# Substitutions in a minibinder against a bacterial Fido domain-containing protein

Target sequence: MIQFPTLEEALELHQNLIQHFGGTKGIRDPGLLESALFRPQTGYYKDLAQMAAALMESLLLNHPFVDGNKRTAFFLTDIFLRMNGWKIKIEPQVGYHFIKKNLTGAEVRLPQIDKWIRKHLRRLRSETVS

Starting binder sequence: MTEEEKRRIREAIDEAAEIAEERTGEDFEPYLPFLLGGDDDEVALQFYERGKLESLLKFVEFRRRFER

A model of the two together, with the target as the first chain:
Amino acid sequence: MIQFPTLEEALELHQNLIQHFGGTKGIRDPGLLESALFRPQTGYYKDLAQMAAALMESLLLNHPFVDGNKRTAFFLTDIFLRMNGWKIKIEPQVGYHFIKKNLTGAEVRLPQIDKWIRKHLRRLRSETVS
Amino acid sequence: MTEEEKRRIREAIDEAAEIAEERTGEDFEPYLPFLLGGDDDEVALQFYERGKLESLLKFVEFRRRFER
């Protein structure tokens, strides 16, 4: 069964990011956050990567926080994958350029996010025979 | 920012990522721009102060709570 981040978990992540890495606290619209968290759960998305892409896109577009929406979108999506045995792996050069070129200069759309996630998706741990 | 300051900042980032990797077993260098607010000048200033290694390590521990 797929595990989805709760509202409380999303708020905790955002608070953690602001507290440790800076930015202005606050939520602009809790309903927009709830809507973004629900979107991957609608049954419309065919697999985990599409669900993750829907989550990331919705957080970026809904802009539910005063500050830290991009960081929250990325790291909550990574947490969603980790809750389900996967992770986003970014090569050093790609990570820096991803922020600078792909998230700051153009509108982010679900097909592009889905493609990017699939390229960087890795299992969190190897399956092992116990 | 001078070229010397940029070099010192890159060295500090590399050191922080190496320490985080030794403690956690995971390479966090690619995530540092995301964690630190995203633009080059802001990233550089935060690592110049050196206080952000502790923040990184605390974030790593926070994120591990969700891994199953």

All structures and outcomes here come from computational prediction, not from measurement.

## Step 1: L56D

Binder L56, in helix 4, only grazes target F21. Following L56D, the binder is predicted to bind less tightly than the parent, the best design so far, and L56 stays. The variant cannot be placed reliably on the target. A plausible reason is that aspartate is costly to shield from water beside an aromatic ring.

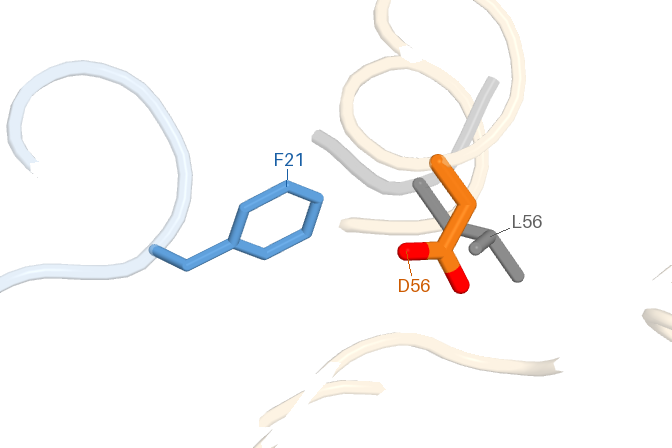
L56D near target F21, with the old side chain gray, the new one orange and target residues blue. In every panel, a dashed line is a polar contact in that particular model; the discussion ignores those that don't recur across predictions.

## Step 2: F34L

Binder F34, in helix 2, rests against target F74, F75 and I99. F34L leaves the predicted hold on the target tighter, and the variant becomes the parent. Leucine keeps these partners and adds target R71. Elsewhere, binder L56 settles against target F21, while binder F59 loses target L13. A smaller, branched side chain may fit this hydrophobic patch more easily than a rigid ring.

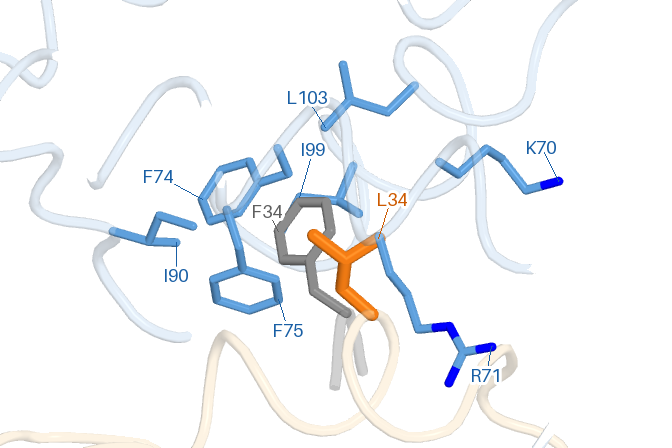
F34L with target residues including R71, F74, F75 and I99.

## Step 3: E26R and F59L

Binder E26, in a loop, forms a salt bridge with target R82, and binder F59, in helix 4, lies against target L17, F21 and F75. Applied together, E26R and F59L yield a looser predicted binder, and neither is kept.

R26 finds no lasting partner, whereas L59 retains those of phenylalanine. The pose shifts, separating binder P30 from target P92 and binder Y31 from target I88 and I90. The lost charge pair could be responsible, as could the reduced bulk at position 59.

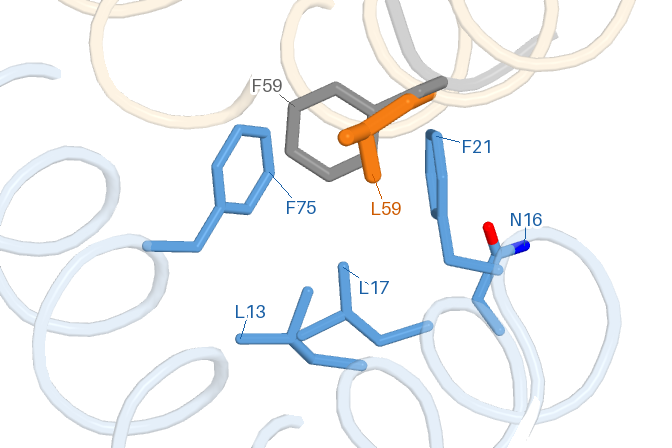
F59L with target L13, N16, L17, F21 and F75.

## Step 4: L35K and E67M

Binder L35, in helix 2, contacts target F21 and F75, and its backbone hydrogen-bonds to target R71. Binder E67, in the terminal loop, touches target L124 and forms a salt bridge with target R82. Taken as a pair, L35K and E67M appear to disfavor predicted binding strongly, and both are discarded.

No dependable pose emerges. Lysine brings charge to an aromatic patch and methionine removes a charge pair, so either may contribute.

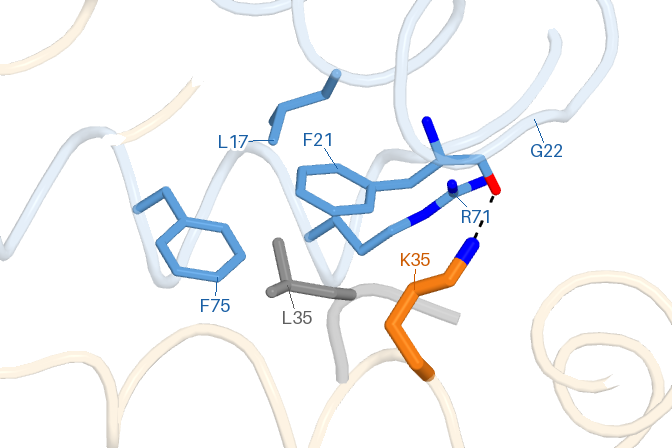
L35K with target L17, F21, G22, R71 and F75.

## Step 5: P30L

Binder P30, in helix 2, sits against target I90, E91 and P92. In predicted binding, P30L is a regression from the parent, so proline stays. Leucine retains only target I90, while binder Y31 loses target F74 and binder K58 loses target H20. Proline's compact ring and constrained backbone may help seat this part of the helix.

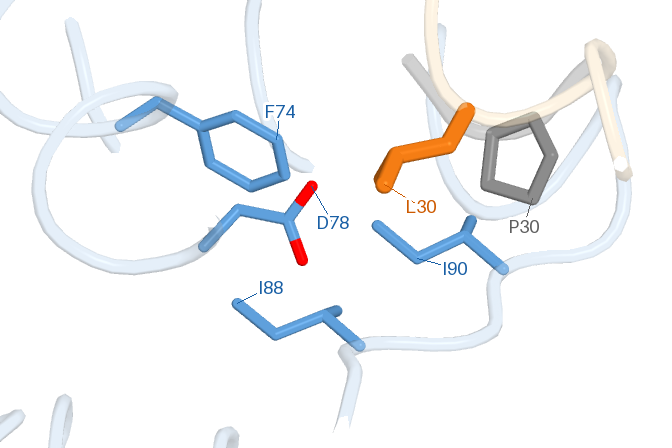
P30L with target F74, D78, I88 and I90, the old binder overlaid on the new pose.

## Step 6: K58H and F62K

In helix 4, binder K58 touches target H20, and binder F62 covers target E12, L13 and N16. Following K58H and F62K, the binder is expected to bind far less tightly, and the parent stands.

The model finds no convincing arrangement of the complex. Lysine might seem a match for target E12, but it lacks the broad face that phenylalanine lays over target L13. That loss is a plausible cause, although K58H cannot be excluded.

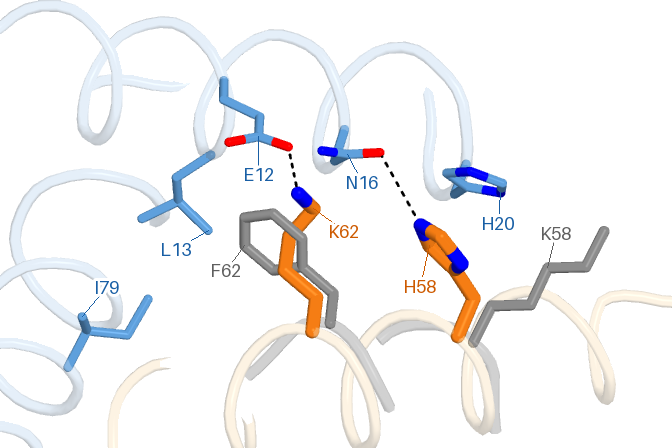
F62K and K58H with target E12, L13, N16, H20 and I79.

## Step 7: L35P

Binder L35 meets target F21 and F75 with its side chain and target R71 with its backbone. L35P leaves the predicted hold much looser, and it is dropped. The binder has no trustworthy pose. Proline lacks both leucine's reach and a backbone amide hydrogen, so it probably weakens the hydrophobic contact and distorts helix 2.

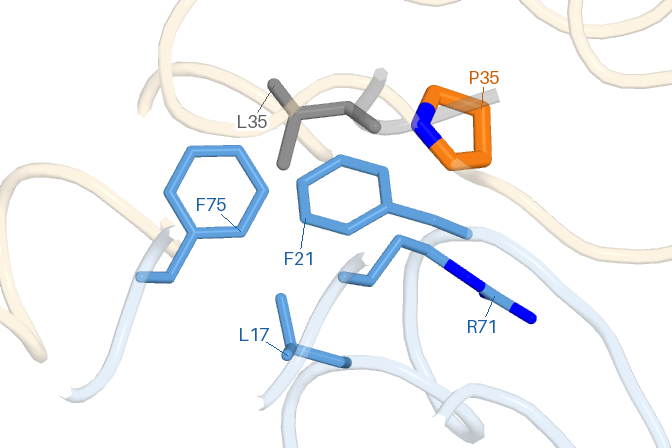
L35P with target L17, F21, R71 and F75.

## Step 8: S55M

Binder S55, in helix 4, touches target H20 and F21 and hydrogen-bonds to the backbone of H20. S55M yields a binder predicted to be about equivalent to the parent, which is retained. Methionine contacts only target H20 and gives up the hydrogen bond. Its larger nonpolar surface may offset the loss.

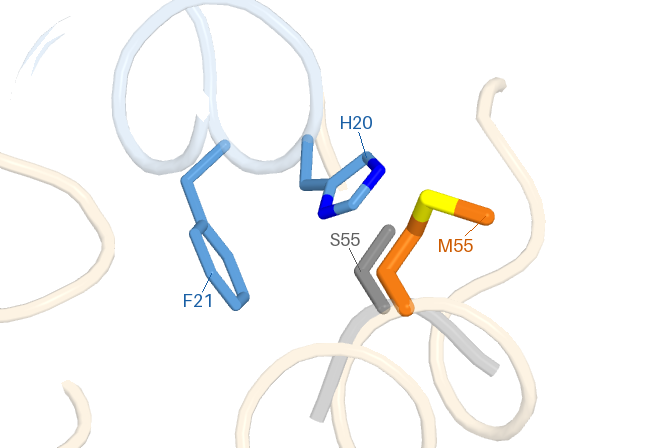
S55M with target H20 and F21.

## Step 9: Y31V and L35P

Binder Y31, in helix 2, contacts target F74, F75 and I90 and hydrogen-bonds to the backbone of target I88. A turn away, binder L35 engages target F21, F75 and R71. Together, Y31V and L35P appear to disfavor binding sharply in the prediction, and neither is carried forward.

The binder's placement is uncertain. Because L35P alone has a similar effect, this step reveals little about valine at position 31.

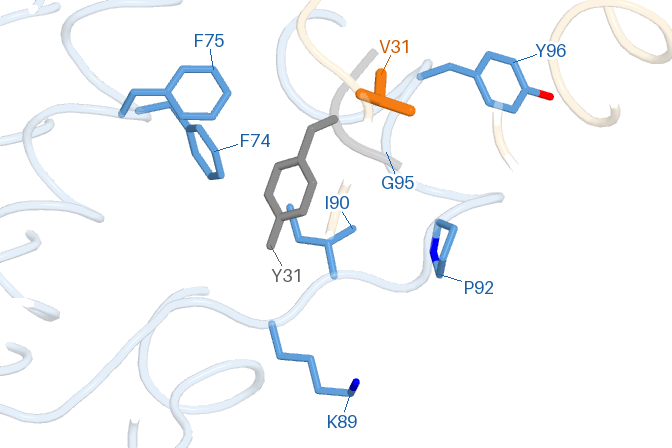
Y31V with target residues including F74, F75, I90 and P92.

## Step 10: L56H

In the current parent, binder L56 lies against target F21. L56H marks a regression in predicted binding, and leucine remains.

Histidine only brushes target F21, and the pose moves. Binder D27 gains a salt bridge with target K89, and binder L32 and L34 reach target F21 and Y96, respectively. However, binder P30 loses target I90, binder Y31 its hydrogen bond to target I88, and binder P33 target Y96. Together with L56D, this suggests that position 56 prefers a nonpolar side chain.

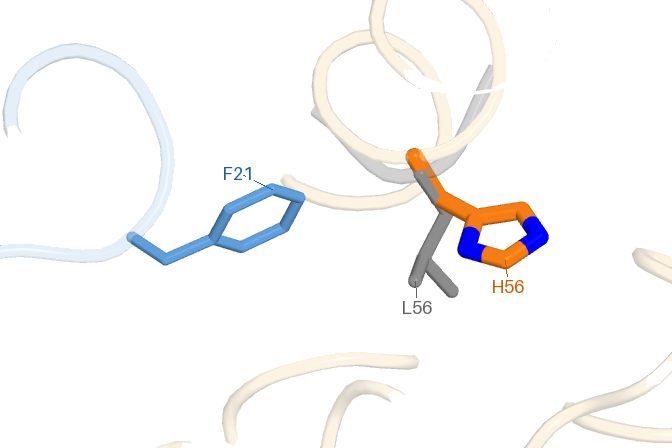
L56H beside target F21.

## Step 11: R8K and K58S

Binder R8, in helix 1, has no persistent contact with the target, while binder K58 leans on target H20. Following R8K and K58S, the binder is predicted to bind more tightly, and both pass into the new parent.

K8 also makes no lasting contact, but S58 hydrogen-bonds to target H20. Binder S55 gains a hydrogen bond to the same histidine, and binder L34 reaches target Y96. A short hydroxyl side chain may suit the imidazole ring better than a long lysine, although neither substitution is tested alone.

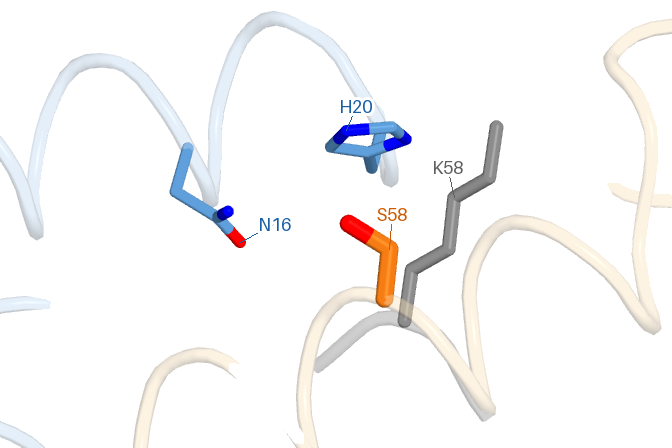
K58S with target N16 and H20.

## Step 12: L34F

Binder L34 now contacts target F74, F75, Y96 and I99. L34F, which restores the starting residue, leaves the predicted hold looser, so leucine stays. Phenylalanine keeps these partners and adds target I90 and G95, so the extent of contact does not explain the result. Leucine is preferred in both this comparison and step 2, perhaps because its shape fits better.

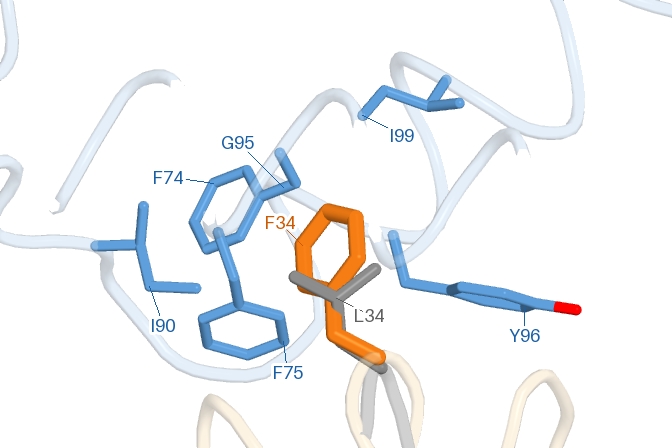
L34F with target F74, F75, I90, G95, Y96 and I99.

## Step 13: E67A

Binder E67 lies against target R82 and L124 and pairs its charge with R82. E67A, applied to the parent, yields a looser predicted binder and is not kept. Alanine makes only faint contact with either residue and cannot form the salt bridge. Both the length and the charge of glutamate probably help secure the binder's tail.

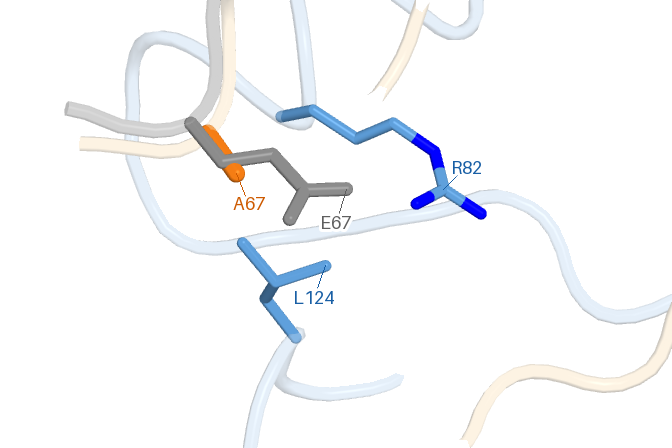
E67A with target R82 and L124.

## Step 14: E29Y

Binder E29, in helix 2, skims target P92 and Q93. Taken on its own, E29Y appears to disfavor predicted binding, and glutamate stays. Tyrosine finds no stable partner, and binder Y31 loses a hydrogen bond to the backbone of target I90. The ring may disturb this edge of the interface without adding useful contact.

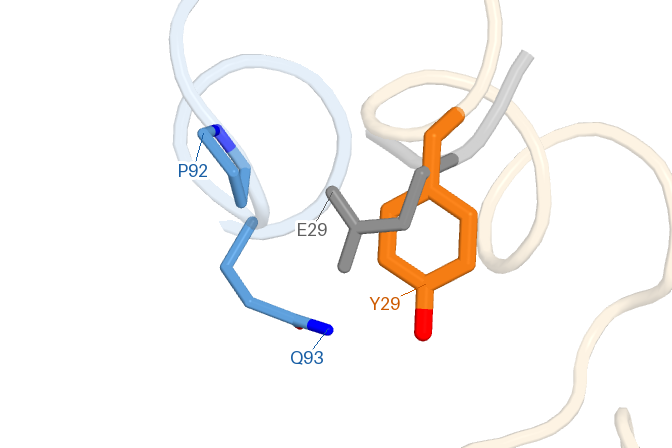
E29Y with target P92 and Q93.

## Step 15: Y31I

Binder Y31 now touches target F74 and I90 and hydrogen-bonds to the backbones of target I88 and I90. In predicted binding, Y31I is an improvement on the parent, and it is carried forward.

Isoleucine loses the hydrogen bonds and lies only lightly against target F75 and I90, so the contacts do not account for the gain. As at position 34, replacing an aromatic ring with a smaller aliphatic group may let helix 2 sit more comfortably.

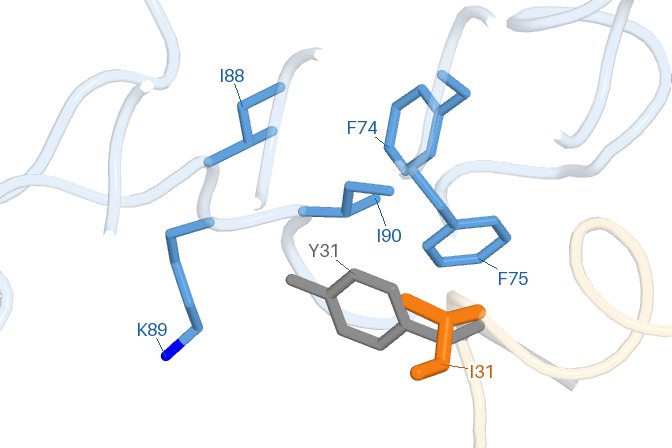
Y31I with target F74, F75, I88, K89 and I90.

## Step 16: F47A

Binder F47, in helix 3, rests against target F21. Following F47A, the binder is predicted to bind far less tightly, and phenylalanine is retained.

Alanine has no lasting target contact. Binder L36 also loses target F21, and binder R50 loses its hydrogen bond to the backbone of target Q19. Binder Y48 meets target F21 and binder E29 meets target P92, evidently without making up the loss. F47 probably both covers target F21 and supports the binder residues around it.

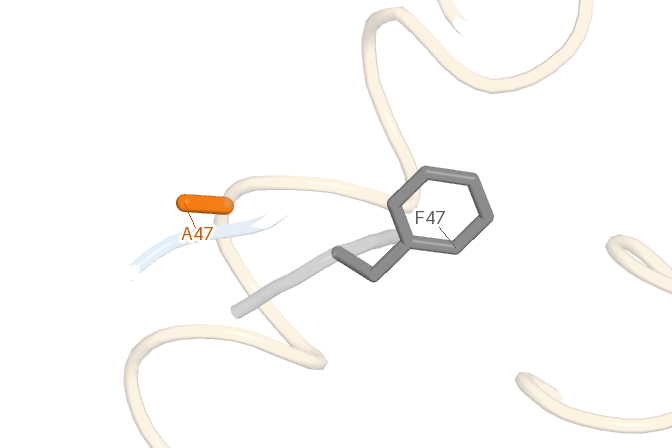
F47A, with the old binder overlaid on the new pose and no target residue near enough to be drawn.

## The final design

The best design is the variant from step 15, which carries R8K, Y31I, F34L and K58S. Its interface is modelled with confidence, and it is predicted to bind far better than the starting binder.

Final binder sequence: MTEEEKRKIREAIDEAAEIAEERTGEDFEPILPLLLGGDDDEVALQFYERGKLESLLSFVEFRRRFER

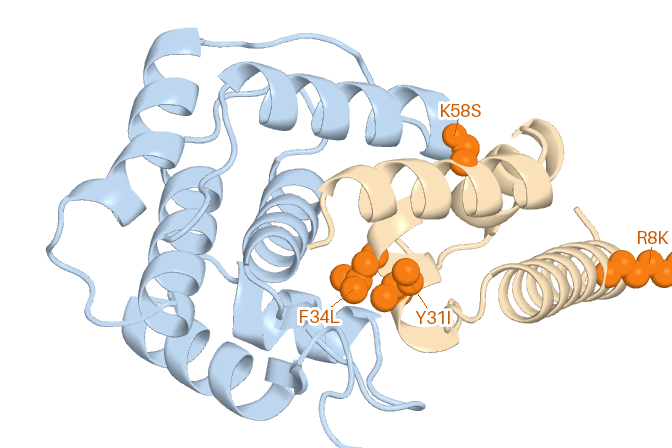
The final complex, with the target pale blue, the binder pale orange and side chains that differ from the start as orange spheres.

## What the target wants from a binder

The predictions favor nonpolar cover for target F21, supplied by binder L35, L36, F47, L56 and F59. They disfavor alanine at binder position 47, aspartate or histidine at 56, and proline at 35. Binder F59, F62 and F66 extend the cover over target L17, L13 and I79, although none of them is tested alone.

Near target F74, F75, I90 and I99, the predictions favor moderate aliphatic side chains: leucine over phenylalanine at binder position 34 and isoleucine over tyrosine at 31. More contact is not necessarily better here. Nearby, they favor proline over leucine at 30 and glutamate over tyrosine at 29.

Around target H20, the best design places serines at binder positions 55 and 58, though methionine does about as well at 55 and serine at 58 is tested only alongside R8K. Binder R63, R65 and E67 form salt bridges with target D78, E12 and R82, respectively, and shortening E67 to alanine weakens predicted binding. Overall, the predictions favor keeping such charge pairs while keeping charge and lost bulk away from the cluster around target F21.